# Substitutions in a nanobody against an XRE family transcriptional regulator

Target, an XRE family transcriptional regulator: MSDEKKFDFKKHWLGLSPDEREAFADEAGTTSHYIQTHLTGRRKMPGKRLMDGLFKACRSREWTKSKPELVLFFYDR

Starting nanobody, numbered sequentially along the chain: EVQLVESGGGLVQAGGSLRLSCAASGFTFDILLEGWYRQAPGKQRVVVASIDDDGGTYYANSVKGRFTISRDNAKNTVYLQMNSLKPEDTAVYYCARLEVDDGIGIASWGQGTQVTVSS

Predicted starting complex, target first:
Amino acid sequence: MSDEKKFDFKKHWLGLSPDEREAFADEAGTTSHYIQTHLTGRRKMPGKRLMDGLFKACRSREWTKSKPELVLFFYDR
Amino acid sequence: EVQLVESGGGLVQAGGSLRLSCAASGFTFDILLEGWYRQAPGKQRVVVASIDDDGGTYYANSVKGRFTISRDNAKNTVYLQMNSLKPEDTAVYYCARLEVDDGIGIASWGQGTQVTVSS
């Protein structure tokens, strides 16, 4: 929502190699299959625990420093 | 479903302050995010400030250091303290709540409150 481009979790995720996706998913406390199929494919909304894990993994990779920004991606997609 | 009601808007001179309130009532699912958005005439609604379920906050660059979001869980109310107001802050301010129920996201919006900052 700033003058800069909007945060896009799916773009970041799709840009990862298979090995990087496995590492991301492990850090987030889920599986690469779940992220690919249910979060990006079927647009399922993460609950509190999974959202925290996803945020940890995003922050580690400097995709975002803002948990609200990550939550907004899942609502606005 | 939750209902959200904003209050605290009005006309204020540049440099002044306002405190917006967003009172929530009704049935609540798991809350992931609460926040304030604003919409100036002819422009898109944009996020101003947000607070997550752990108390982490986000502010748009244009309001950092001037606005503070806070939450009082006992009153089921979210606040936006707006200091050092500028004419550019003139907009309708909306509160919003983002909830989740069994993988389904639920967004709820208030009716909006007008903030007008005169020079």

All structures and binding changes were computational predictions, not measurements.

## 1. D54A/V100L

In silico, D54A/V100L sharply lowered affinity, so the starting design was kept. Binder D54 in CDR2 had formed a salt bridge with target K67, despite lying near the like-charged target D52, and binder V100 in CDR3 had rested against target M45. The variant could not be placed reliably. Losing the salt bridge may have hurt, but neither substitution was tested alone.

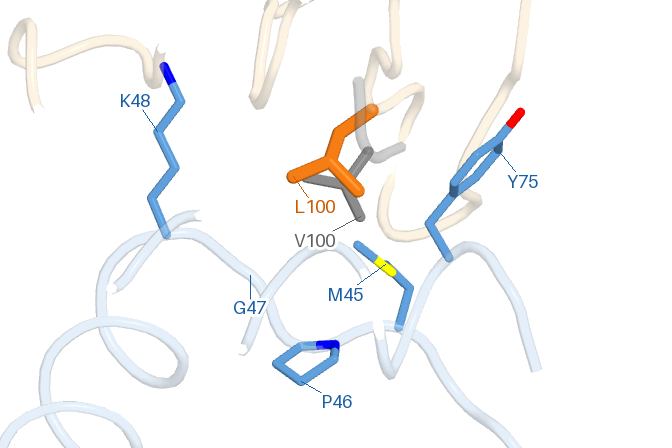
V100L, old side chain in gray and new in orange, with target M45, P46, G47, K48 and Y75 in blue. Dashes in these pictures mark polar contacts in a single prediction; the text counts only contacts that most of the models share.

## 2. G56Y/G105F

The computed call on G56Y/G105F was far worse. Binder G56 had grazed target P68, and binder G105 had grazed target M45 and Y75. With aromatic rings at both sites, no dependable complex emerged, perhaps because one or both loops needed glycine's small size or backbone freedom.

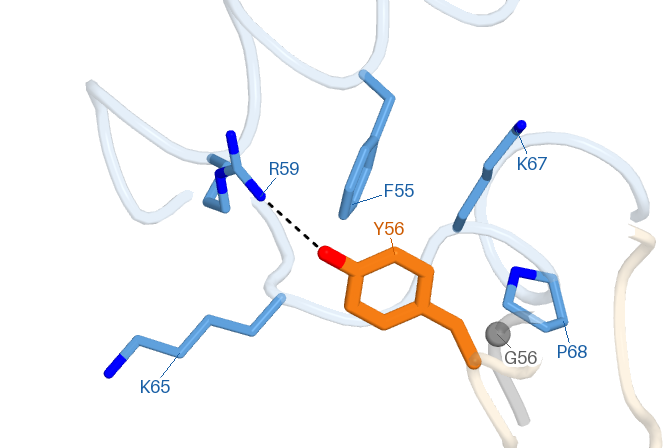
G56Y with target F55, R59, K65, K67 and P68.

## 3. G56L/E99D

Predicted binding deteriorated greatly after G56L/E99D. Binder G56 had only brushed target P68, and binder E99 had no consistent partner. The variant's binding mode was uncertain, and these sparse contacts did not explain the loss.

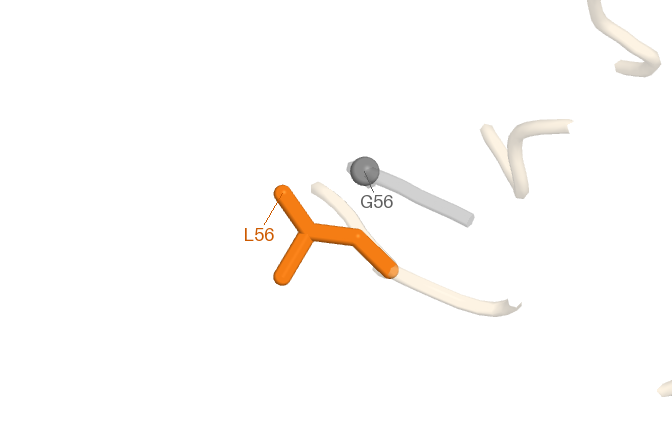
G56L, with no target residue near enough to draw.

## 4. D52N/G56K

When D52N/G56K was introduced, the modelled complex was much weaker. Binder D52 had lain against target K67 and P68, with binder G56 at the edge of that patch. No reliable placement remained. Removing an acid and adding a lysine plausibly made CDR2 a poorer match for the positive target K67.

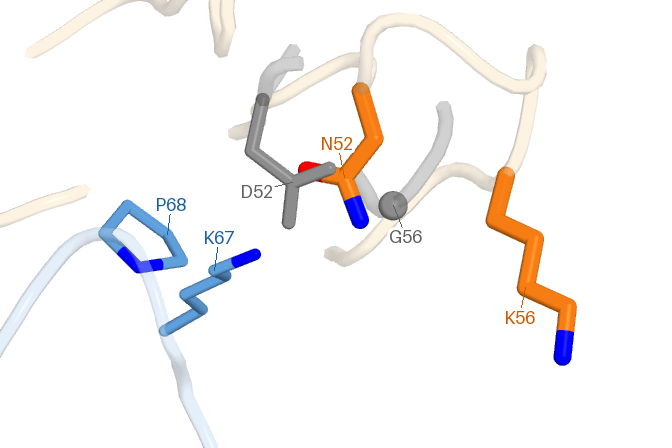
D52N/G56K with target K67 and P68.

## 5. L32F/D52E

Given L32F/D52E, predicted binding dropped. In CDR1, binder F32 kept leucine's contact with target K48 but exchanged target V71 for M51. Binder E52 gained a salt bridge to target K67 and left P68.

The nanobody shifted, bringing its Y37, R38 and Q44 to target L72, E4 and K6, respectively. Binder D30 lost target K48, binder L33 lost target L72, and binder D53 lost its bridge to target K67. The new contacts apparently did not compensate.

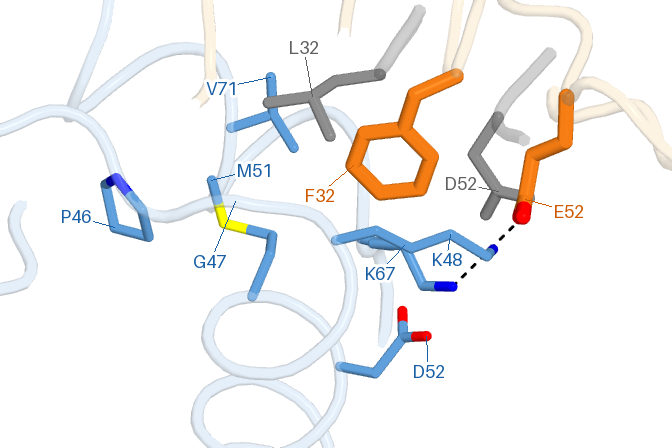
L32F/D52E with target K48, M51, D52, K67 and V71.

## 6. G103P/G105A

Variant G103P/G105A was predicted to be strongly affinity-lowering. Binder G103 had shared a backbone hydrogen bond with target M45, while binder G105 had skimmed target M45 and Y75. The variant found no convincing position. Proline restricts the backbone and lacks an amide hydrogen, which could have disrupted the pairing, although the alanine may also have contributed.

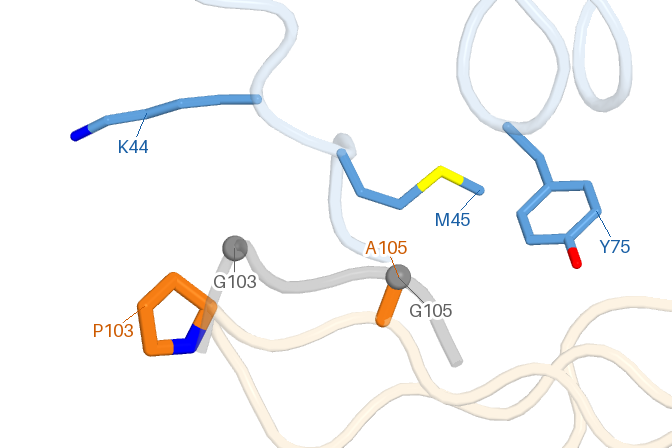
G103P/G105A with target K44, M45 and Y75.

## 7. Y58L/E99V

In silico, Y58L/E99V raised affinity, and the variant became the best design so far. Binder Y58 had contacted target P68, whereas L58 reached both P68 and E69. Binder position 99 had no stable partner before or after. Elsewhere, binder D53 gained a salt bridge to target K48, and binder V100 met target P46. The smaller leucine may have seated better against this helix, though its effect was not isolated.

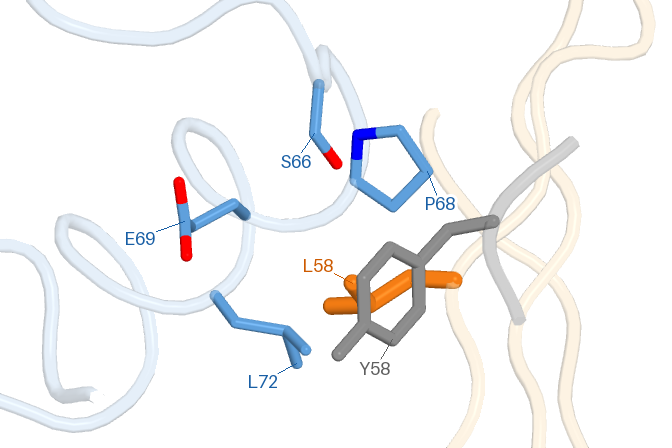
Y58L with target S66, P68, E69 and L72.

## 8. L98F/V100F

The computed call on L98F/V100F was better, and both substitutions were carried forward. Binder F98 kept leucine's contact with target Y75 and added D76. Binder F100 covered target M45, P46 and G47, as valine had. Binder L32 gained target Y75, while binder A107 lost it and binder G103 lost its hydrogen bond to target M45. The broader aromatic surfaces may have outweighed those losses.

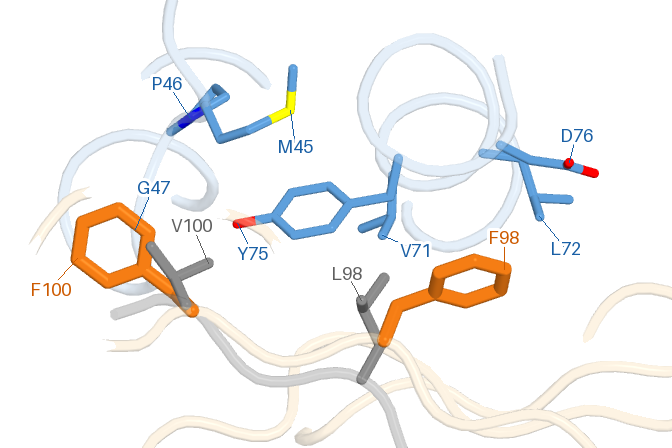
L98F/V100F with target M45, P46, G47, Y75 and D76.

## 9. D30E/I31H

Modelled binding deteriorated severely after D30E/I31H, and the variant was dropped. Binder E30 lay against target K48 just as D30 had, and binder H31 lost only isoleucine's faint contact with that lysine. Such small changes did not account for the result.

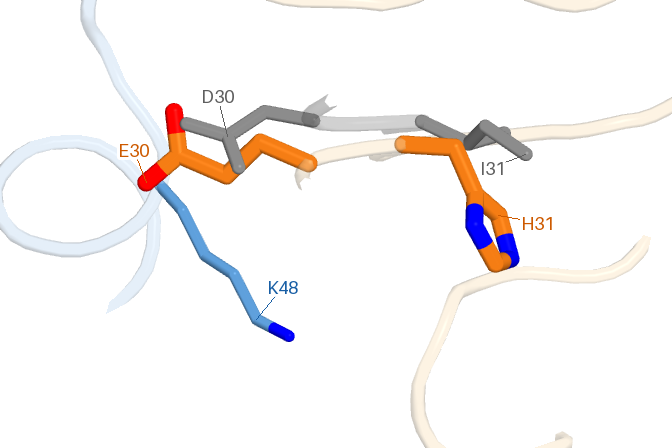
D30E/I31H with target K48.

## 10. V99E/F100N

When V99E/F100N was introduced, the predicted complex was tighter, making this the best design so far. Where binder F100 had simply packed, N100 hydrogen-bonded to the backbone of target M45 and P46 and to target Y75, while still touching G47. Binder G103 regained its backbone bond to target M45. Binder position 99, back to its original glutamate, grazed target Y75 either way. The amide seemed well suited to the target loop's exposed backbone, although the two substitutions were not separated.

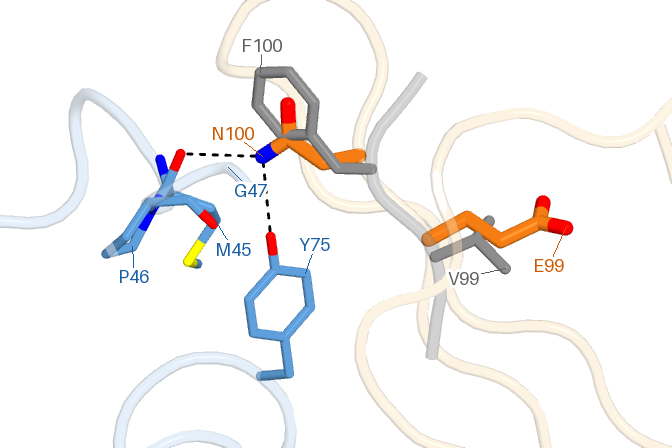
V99E/F100N with target M45, P46, G47 and Y75.

## 11. G56D/L58K

Given G56D/L58K, computed binding fell steeply, and neither substitution was kept. Binder D56, like glycine, hardly reached target P68. Binder K58 held target P68 but lost E69, forming no salt bridge despite the opposite charges. Binder V47 and F98 picked up target L72, while binder D30 lost target K48. Losing leucine's nonpolar packing or glycine's flexibility could have been responsible.

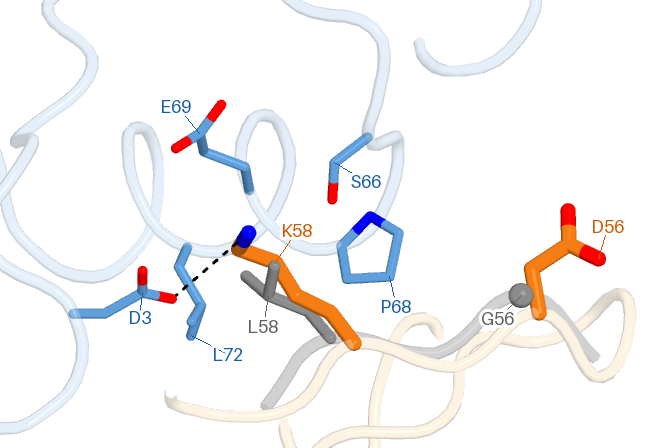
G56D/L58K with target S66, P68, E69 and L72.

## 12. D52K/D53T

Variant D52K/D53T was modelled as strongly affinity-lowering. Binder D52 had sat against target K67 and P68, and binder D53 had formed a salt bridge with that lysine. The new complex was too uncertain to read. Trading two acids for a base and a neutral residue probably disfavored the approach to target K67.

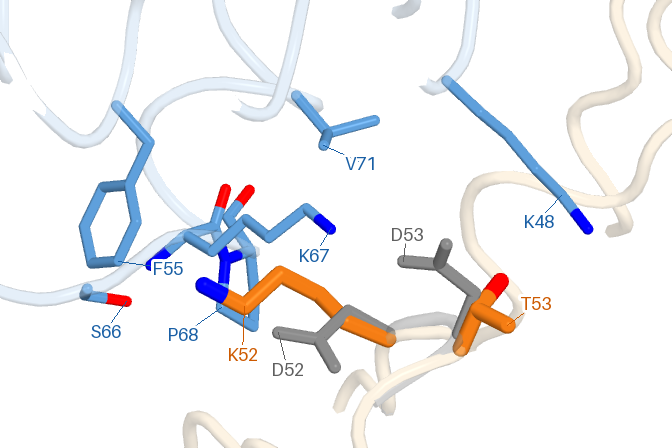
D52K/D53T laid onto the earlier design's pose, with target K48, S66, K67 and P68.

## 13. D54P/G56R

In silico, D54P/G56R greatly lowered affinity. Binder P54 lost the aspartate's salt bridge to target K67 and made no lasting contact. Binder R56, replacing a glycine that had brushed target P68, paired with target D52 but came close to the positive target K67. Binder D53 switched from target K67 to K48. Relieving repulsion near target D52 apparently did not repay the loss of both bridges to K67.

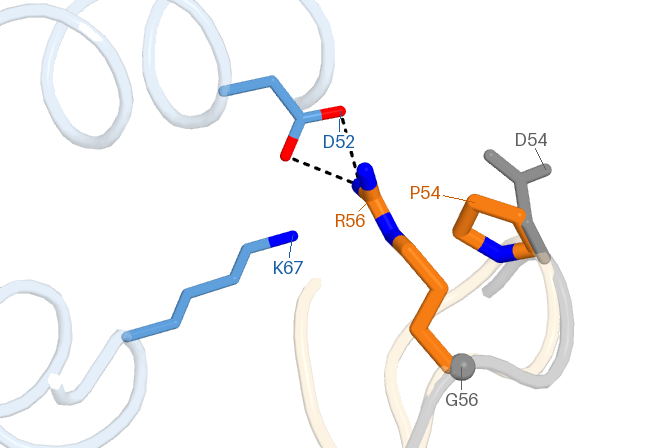
D54P/G56R, with the old binder laid onto the new pose, beside target D52 and K67.

## 14. D52K/G56R

The computed call on D52K/G56R was far worse. Binder D52 had contacted target K67 and P68, with binder G56 just reaching the latter, but the variant had no trustworthy placement. Two new positive side chains near target K67 made repulsion a plausible cause.

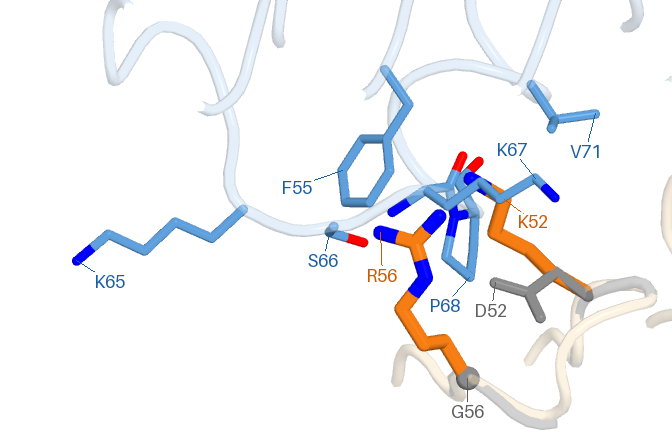
D52K/G56R laid onto the earlier design's pose, with target K65, S66, K67 and P68.

## 15. L58Q/F98L

Predicted binding deteriorated sharply after L58Q/F98L. Binder L58 had covered target P68 and E69, and binder F98 had covered target Y75 and D76. No clear binding mode survived. Earlier designs had docked with L98, which cast some suspicion on the polar glutamine, but both changes could have weakened packing.

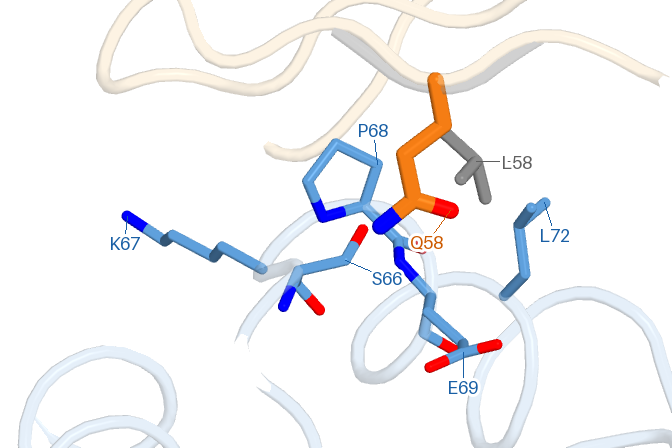
L58Q laid onto the earlier design's pose, with target K67, P68, E69 and L72.

## 16. D30L/L58D

When D30L/L58D was introduced, the modelled complex was far weaker. Binder L30 lost the aspartate's contact with target K48, and binder D58 kept target P68 but lost E69, possibly through charge repulsion. The nanobody moved: its V47 and S50 met target P68, and its D53 bridged to target K48. Meanwhile, binder L33 left target L72, and binder Y37 lost its hydrogen bond and packing with target D76.

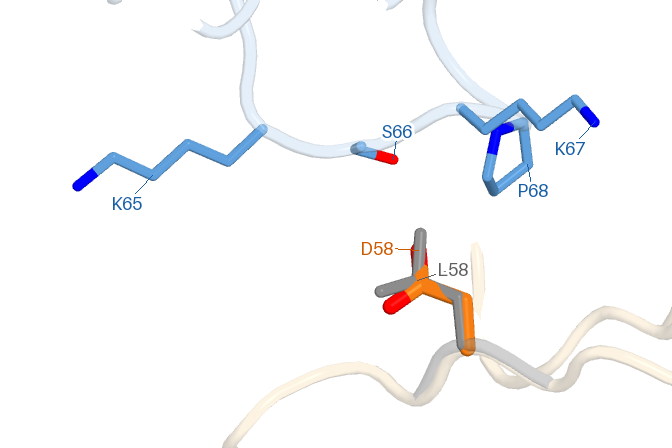
L58D, with the old binder laid onto the new pose, beside target K65, S66, K67 and P68.

## 17. D52N/I106M

Given D52N/I106M, predicted binding dropped steeply. Binder N52 preserved the aspartate's contacts with target K67 and P68, and binder M106 grazed target Y75 as isoleucine had. The contacts left the drop unexplained, though lost negative charge near target K67 may have mattered.

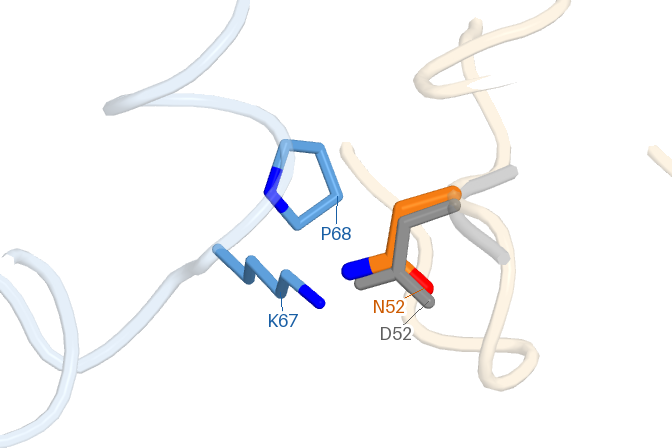
D52N with target K67 and P68.

## The final design and what the target wanted

Variant 10 was the best overall. It differed from the start by Y58L/L98F/V100N and was predicted to bind far better, with a confidently modelled interface.

Final sequence: EVQLVESGGGLVQAGGSLRLSCAASGFTFDILLEGWYRQAPGKQRVVVASIDDDGGTLYANSVKGRFTISRDNAKNTVYLQMNSLKPEDTAVYYCARFENDDGIGIASWGQGTQVTVSS

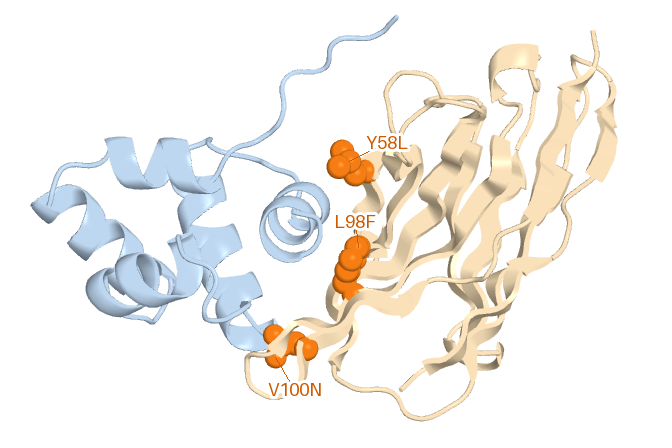
The whole final complex, with the target pale blue, the binder pale orange and side chains that differ from the start as orange spheres.

The predictions favored an acidic CDR2 around target K67, with binder D52 packed against it and binder D53 and D54 forming salt bridges. They also favored nonpolar side chains along the target's helices: binder L32 on target K48, M51 and Y75, binder L33 on target P68, V71 and L72, and binder L58 on target P68 and E69. Binder D30 rested on target K48.

In CDR3, they favored an aromatic F98 against target Y75 and D76, with the binder's framework Y37 hydrogen-bonding to that aspartate. A small amide at binder position 100 and glycine at 103 supplied hydrogen bonds to the target's M45–P46 backbone.

The predictions disfavored variants that put positive charge in CDR2, replaced binder D30 or the CDR2 aspartates (even with glutamate at 30 or 52), placed a polar or charged residue at binder position 58, or replaced binder G56, G103 or G105. Because substitutions always came in pairs, each single-position preference remained an inference.